Engineer: The target is a FAS1 domain-containing protein from Hymenobacteraceae.

Target sequence: MCLWGQLRTDAQSLTAKLAATASITNQSLGEGIAQKNQLLLDMVTKAGLMPILSNGEEYTLFAPSASALTHHQNDSPDQLKTYLEQHIVKGSLTTEDLKDGADLKTINGNSLRICRKKGELLVSGVKLAKSDQRYLNGVWHQLNGSFQASKSTF

Starting minibinder: MPLTFDERYLQIAGEQLRTFMADPEATRRAKRFMANVVLSQIERYGLDGPALEAEARRALRAV

Structure prediction before any mutation:
Amino acid sequence: MCLWGQLRTDAQSLTAKLAATASITNQSLGEGIAQKNQLLLDMVTKAGLMPILSNGEEYTLFAPSASALTHHQNDSPDQLKTYLEQHIVKGSLTTEDLKDGADLKTINGNSLRICRKKGELLVSGVKLAKSDQRYLNGVWHQLNGSFQASKSTF
Amino acid sequence: MPLTFDERYLQIAGEQLRTFMADPEATRRAKRFMANVVLSQIERYGLDGPALEAEARRALRAV
């Protein structure tokens, strides 16, 4: 009994497989944002990004942590757009699709490097807190931080 | 003359609403969602956008 569900699966693909069967929702990514995180909703709306997250084409959202978002809450619409587009990839990508050494192209053309080391999955150096949350038009991966943002560091 | 920060914000929110309302592939649910987001943003941030607020309320009545 000690071997069941007690393995170190919190950051592993086994956890992602179990979560994928339990996390399917009948909401768009945009609706999910509205349900889960008001600050992210405000920022996505200010950035003009709600149409791509709320309609027909599939995307993958690497959602910044709530604490990382507070550093950007006063950014201009153009700064928010640049910051948030670094977190959006075209297509529905689960953790099984995220191969070690691959580069994902974000919708604004930036690159996210996938690393799998010692049972850890890192996207552009950032750990996933919760992954493989499926929505009608894509996949939500919750980050433990955010990808590097150039606008608020100076 | 360039827009102020609040005017730029209202412009972006309005363009998003009009994008949903004009899209034949957008569901009634998506259109209502976007209209409610616009109203929520105006209220939350105290934006001076009576024309956009009226547009969003008309959109809710239309769908």

Analyst: Every structure and binding outcome here is predicted by computation rather than measured.

Engineer: Would you expect Q16S to help this binder engage the target?

Analyst: No, it should hinder engagement. Gln16, in the binder's first helix, hydrogen-bonds to the backbone of target Thr45 and Met50 and rests against Gly48 and Pro51. With the shorter serine, the binder cannot be placed reliably, so its new contacts are unknown. The starting design remains our template.

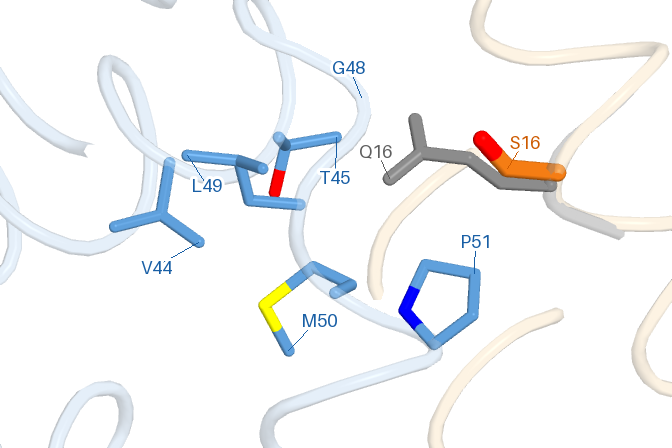
Q16S laid onto the earlier pose near target Thr45, Gly48, Met50 and Pro51, with the old side chain gray, the new one orange and target residues blue. Only one of the repeated predictions is pictured each time, with dashes for its possible hydrogen bonds; a bond that most other predictions lack is treated as absent in the text.

Engineer: What happens to affinity when F5P is introduced?

Analyst: Predicted affinity rises sharply. Neither phenylalanine nor proline makes a lasting target contact from this spot early in the first helix, so the contacts don't explain the gain. Proline often suits the start of a helix, which might help the binder's own fold. This mutant becomes the template.

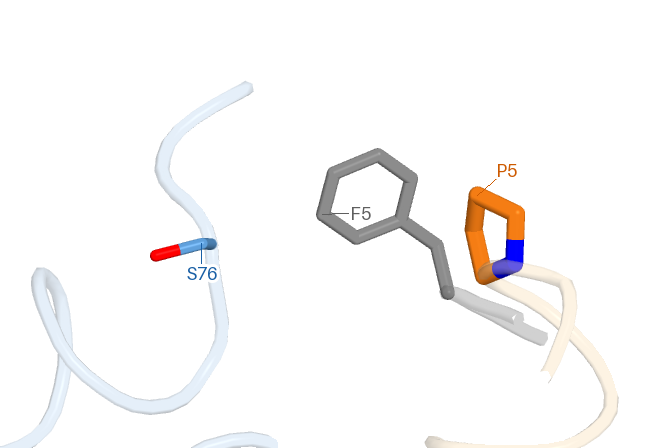
F5P on the binder, with target Ser76.

Engineer: Describe how the I12Y/F33L mutant binds compared with the template.

Analyst: It is predicted to bind far more weakly. In the template, Ile12 in the first helix touches target Pro77, while Phe33 in the second lies across target Gly30, Glu31, Ala34, Met50 and Ser54. The mutant has no dependable pose. One swap adds bulk and the other removes an aromatic ring, and either could be responsible.

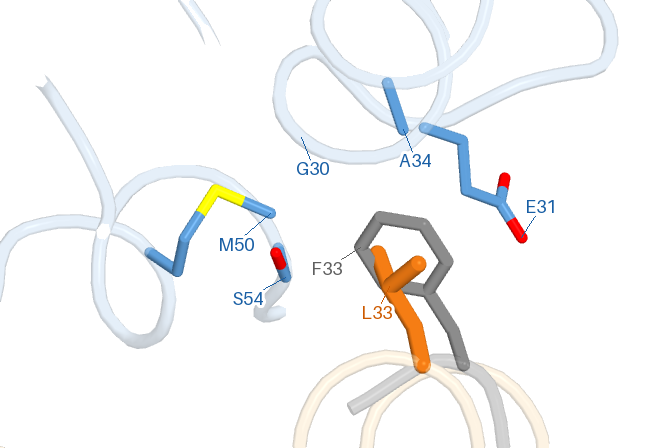
F33L beside target Gly30, Glu31, Ala34, Met50 and Ser54.

Engineer: Is the R44H mutant worth pursuing for binding?

Analyst: No, it should bind much worse. Arg44, in the binder's second helix, leans on target Gln38, which histidine only grazes. Binder Gln41 gains a hydrogen bond to that same glutamine, evidently too little to compensate. Histidine is shorter and mostly uncharged, so the position may need reach, positive charge or both.

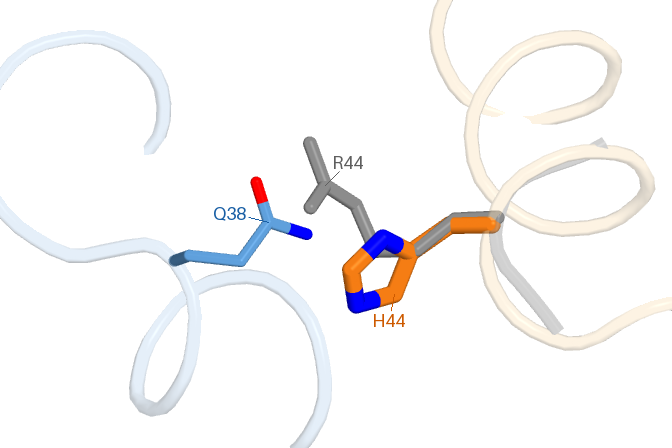
R44H beside target Gln38.

Engineer: How does F33I stack up against the template?

Analyst: Far behind it in predicted binding, with no convincing placement on the target. The binder's Phe33 ring spreads from target Gly30 and Ala34 over to Met50 and Ser54. Small residues such as glycine and alanine leave a helix surface open to a flat ring, and a compact, branched isoleucine probably covers it poorly.

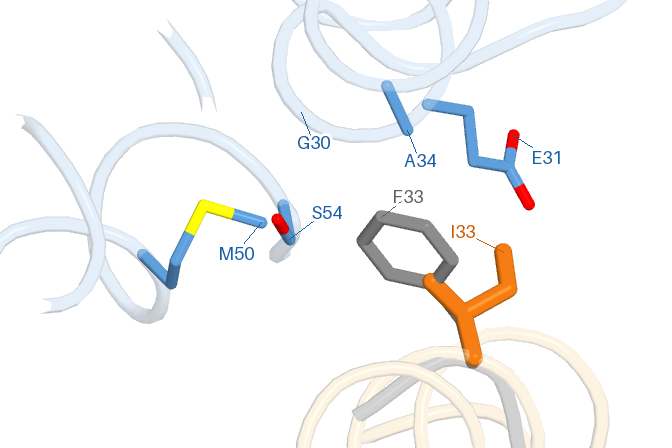
F33I laid onto the earlier pose, with target Gly30, Glu31, Ala34, Met50 and Ser54.

Engineer: Would you expect F33Y to help engagement?

Analyst: No, it should hinder it severely, and no reliable complex emerges. Tyrosine keeps the ring and adds only a hydroxyl, so being aromatic is not enough. My inference is that the patch around target Ala34 and Met50 lacks either room or a hydrogen-bond partner for that polar tip.

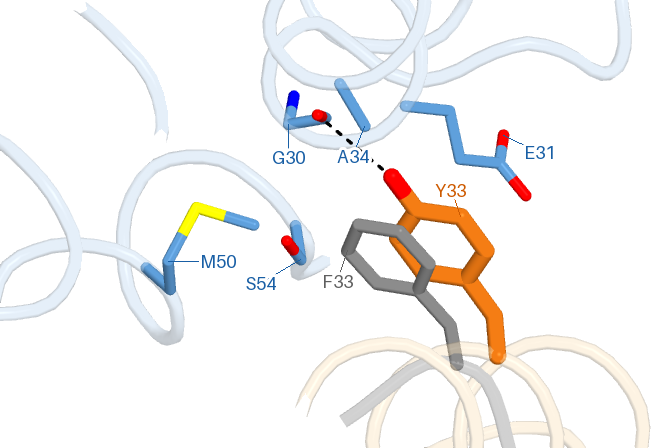
F33Y among target Gly30, Glu31, Ala34, Met50 and Ser54.

Engineer: What happens to affinity when Q16S goes into the template that carries Pro5?

Analyst: Computed affinity falls steeply. Here binder Gln16 hydrogen-bonds to the backbone of target Thr45, Leu49 and Met50. Serine keeps the contact with target Pro51 but loses those bonds and the contact with Gly48. Binder Thr19 also comes away from target Pro51, and binder Met34 from target Met50. A short polar side chain may sit badly here, its hydroxyl partly buried without a partner.

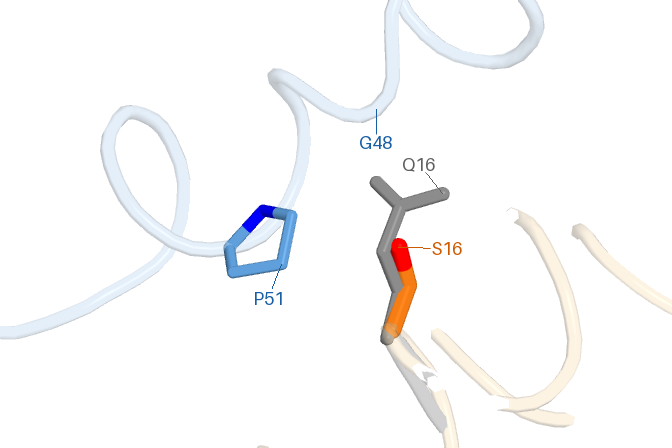
Q16S near target Gly48 and Pro51, with the old binder laid onto the new pose.

Engineer: Describe how R29V/V37I binds relative to the template.

Analyst: More weakly, by prediction. Both swaps are in the second helix. Binder Arg29 forms a salt bridge with target Glu31 and a hydrogen bond to the Asn26 backbone, whereas valine merely brushes Glu31. Binder position 37 meets target Leu41 with either side chain, and binder Met34 loses touch with target Met50. Losing arginine's polar contacts is a plausible cause, though the pairing leaves that unproven.

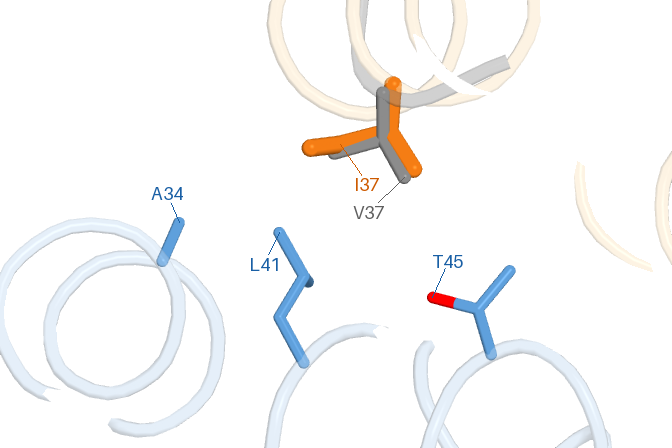
V37I with target Ala34, Leu41 and Thr45.

Engineer: Is F33D worth pursuing?

Analyst: No, its modelled binding is far worse, and its position on the target is uncertain. Aspartate puts a small, charged group where the binder's ring covered target Ala34 and Met50. As with the other swaps here, phenylalanine's close nonpolar fit is probably lost, and target Glu31 may repel the charge too.

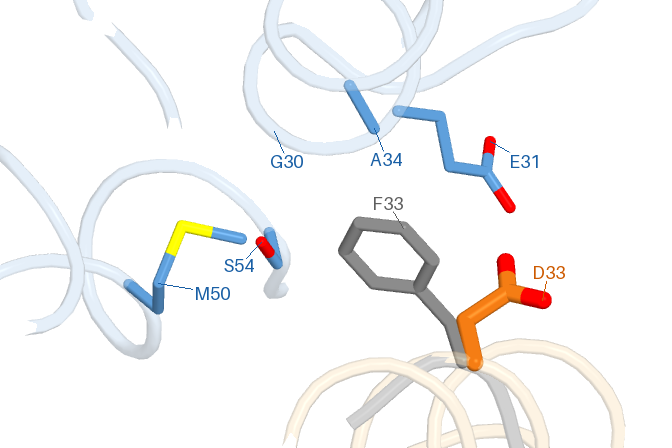
F33D laid onto the earlier pose, with target Gly30, Glu31, Ala34, Met50 and Ser54.

Engineer: How does Q16H/V37M stack up on binding?

Analyst: The prediction puts it far behind the template, without a trustworthy pose. Histidine brings a rigid ring to where binder Gln16 meets the target backbone, and methionine lengthens the side chain facing target Leu41. Either might crowd the interface, but their effects can't be separated.

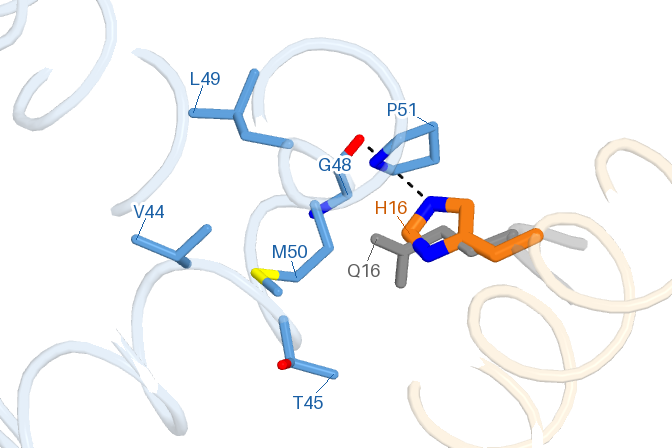
Q16H beside target Thr45, Gly48, Leu49, Met50 and Pro51.

Engineer: Would you expect F20M to help the binder engage?

Analyst: Yes, it should help greatly. Phe20, in the first helix, contacts target Met50, Pro51 and Ser54, while methionine settles on Pro51. Binder Met34 now reaches that proline too, although binder Thr19 leaves it and Gln16 loses its bond to target Leu49. Perhaps the flexible side chain lets both helices seat better around the proline. This mutant is the new template.

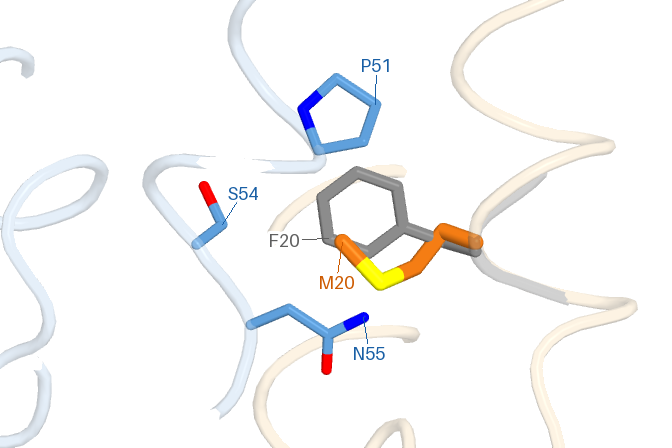
F20M near target Pro51, Ser54 and Asn55, with the old binder laid onto the new pose.

Engineer: What happens to affinity with A13L/Y45F?

Analyst: It is expected to rise. In the first helix, Ala13 has no consistent target contact, and leucine just skims target Thr45. In the second, Phe45 gives up tyrosine's hydrogen bond to target Asp42 but lies against both Asp42 and Lys46, whose long carbon chain suits a nonpolar ring. Binder Arg44 also gains packing and a salt bridge with target Asp42. Neither swap can take sole credit, and both enter the template.

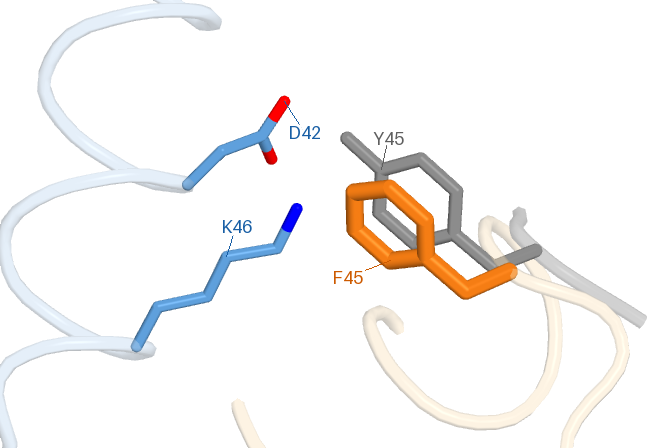
Y45F with target Asp42 and Lys46.

Engineer: Describe how A26Y binds compared with that template.

Analyst: About equally well, in the prediction. Ala26, in the binder's loop, hardly reaches target Asn55. Tyrosine lies against target Pro51, Ser54 and Asn55 and hydrogen-bonds to the Pro51 backbone, while binder Tyr9 gains a bond to target Thr45. However, binder Asp23 loses its bond to Asn55, and binder Phe33 and Met34 lose contact with target Ser54 and Pro51, respectively. The changes seem to cancel, and Ala26 stays.

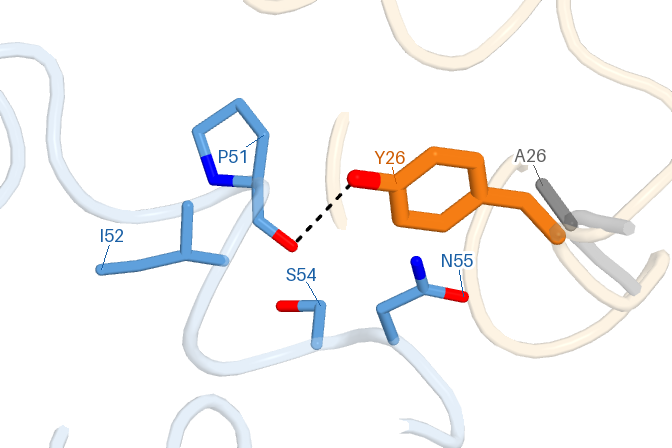
A26Y beside target Pro51, Ile52, Ser54 and Asn55.

Engineer: Is Q16A worth pursuing?

Analyst: Not for binding, which is predicted to be essentially unchanged. Alanine keeps the contact with target Pro51 but drops Gly48 and the backbone hydrogen bonds, while binder Ile12 picks up target Lys46. So those bonds look dispensable in this template. Alanine may fare better than serine because it has no hydroxyl to satisfy, though the templates also differ. Gln16 is retained.

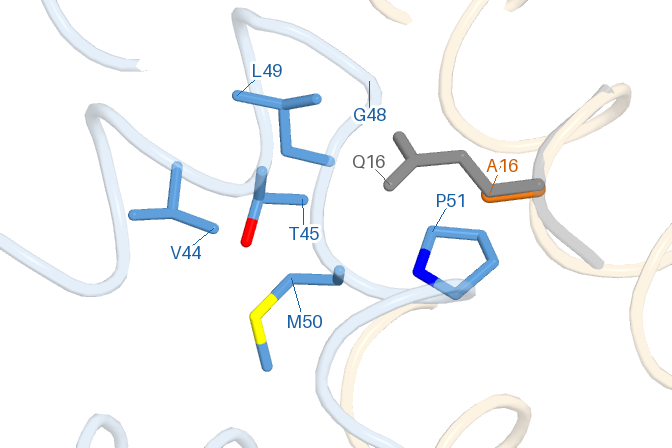
Q16A near target Thr45, Gly48, Met50 and Pro51.

Engineer: How does R44K stack up against the template?

Analyst: Roughly level in computed binding. Lysine preserves the salt bridge with target Asp42, without arginine's packing against Gln38 and Asp42. Taken with the histidine mutant, this suggests that a long, positive side chain matters more than the packing does. The template keeps Arg44.

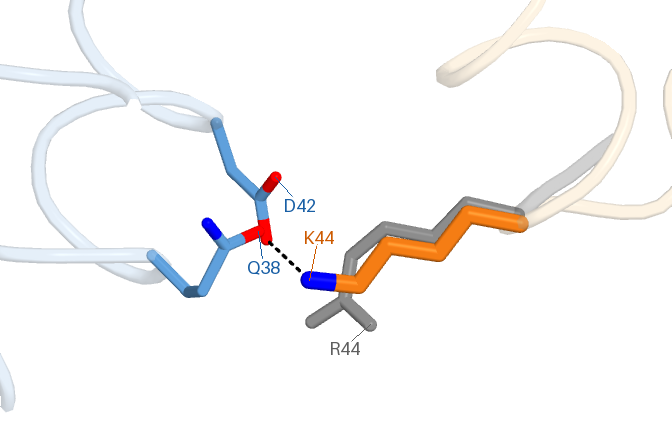
R44K with target Gln38 and Asp42.

Engineer: Would you expect E25H to help engagement?

Analyst: No, modelled engagement seems unaffected. From this position in the binder's loop, glutamate and histidine both make only glancing contact with target Asn55, so the change in charge probably has little to act on. Glu25 stays.

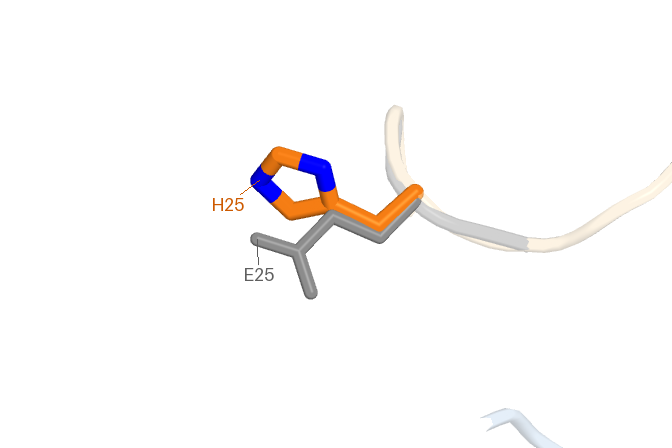
E25H, with no target residue close enough to be drawn.

Engineer: Which design ranks best overall?

Analyst: The one carrying F5P/A13L/F20M/Y45F. It is predicted to bind far better than the start, and its interface is modelled with confidence.

Its sequence: MPLTPDERYLQILGEQLRTMMADPEATRRAKRFMANVVLSQIERFGLDGPALEAEARRALRAV

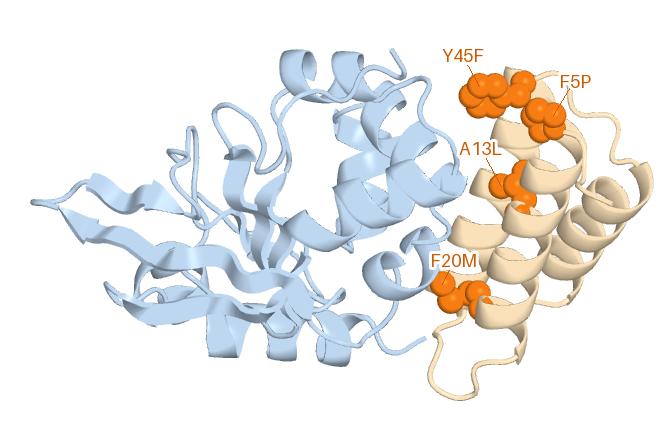
The whole final complex, with the target pale blue, the binder pale orange and the side chains that differ from the start as orange spheres.

Engineer: What does this target want from a binder?

Analyst: The predictions favor phenylalanine at binder position 33, covering target Gly30, Glu31, Ala34, Met50 and Ser54. Beside it they favor flexible methionine over phenylalanine at 20, sharing target Pro51 with binder Met34. Target Asp42 is best met by arginine or lysine at 44, with a hydrogen bond from binder Gln41 alongside. Position 16 takes glutamine or, in the best template, alanine. Proline is favored at 5, despite making no steady contact.

Less certain, because they rest on paired swaps, are the preferences for Phe45 with Leu13, and for Arg29 opposite target Glu31. The predictions argue against isoleucine, tyrosine or aspartate at 33, serine at 16 and histidine at 44, and they show no benefit from extra loop contacts that come at the cost of existing ones.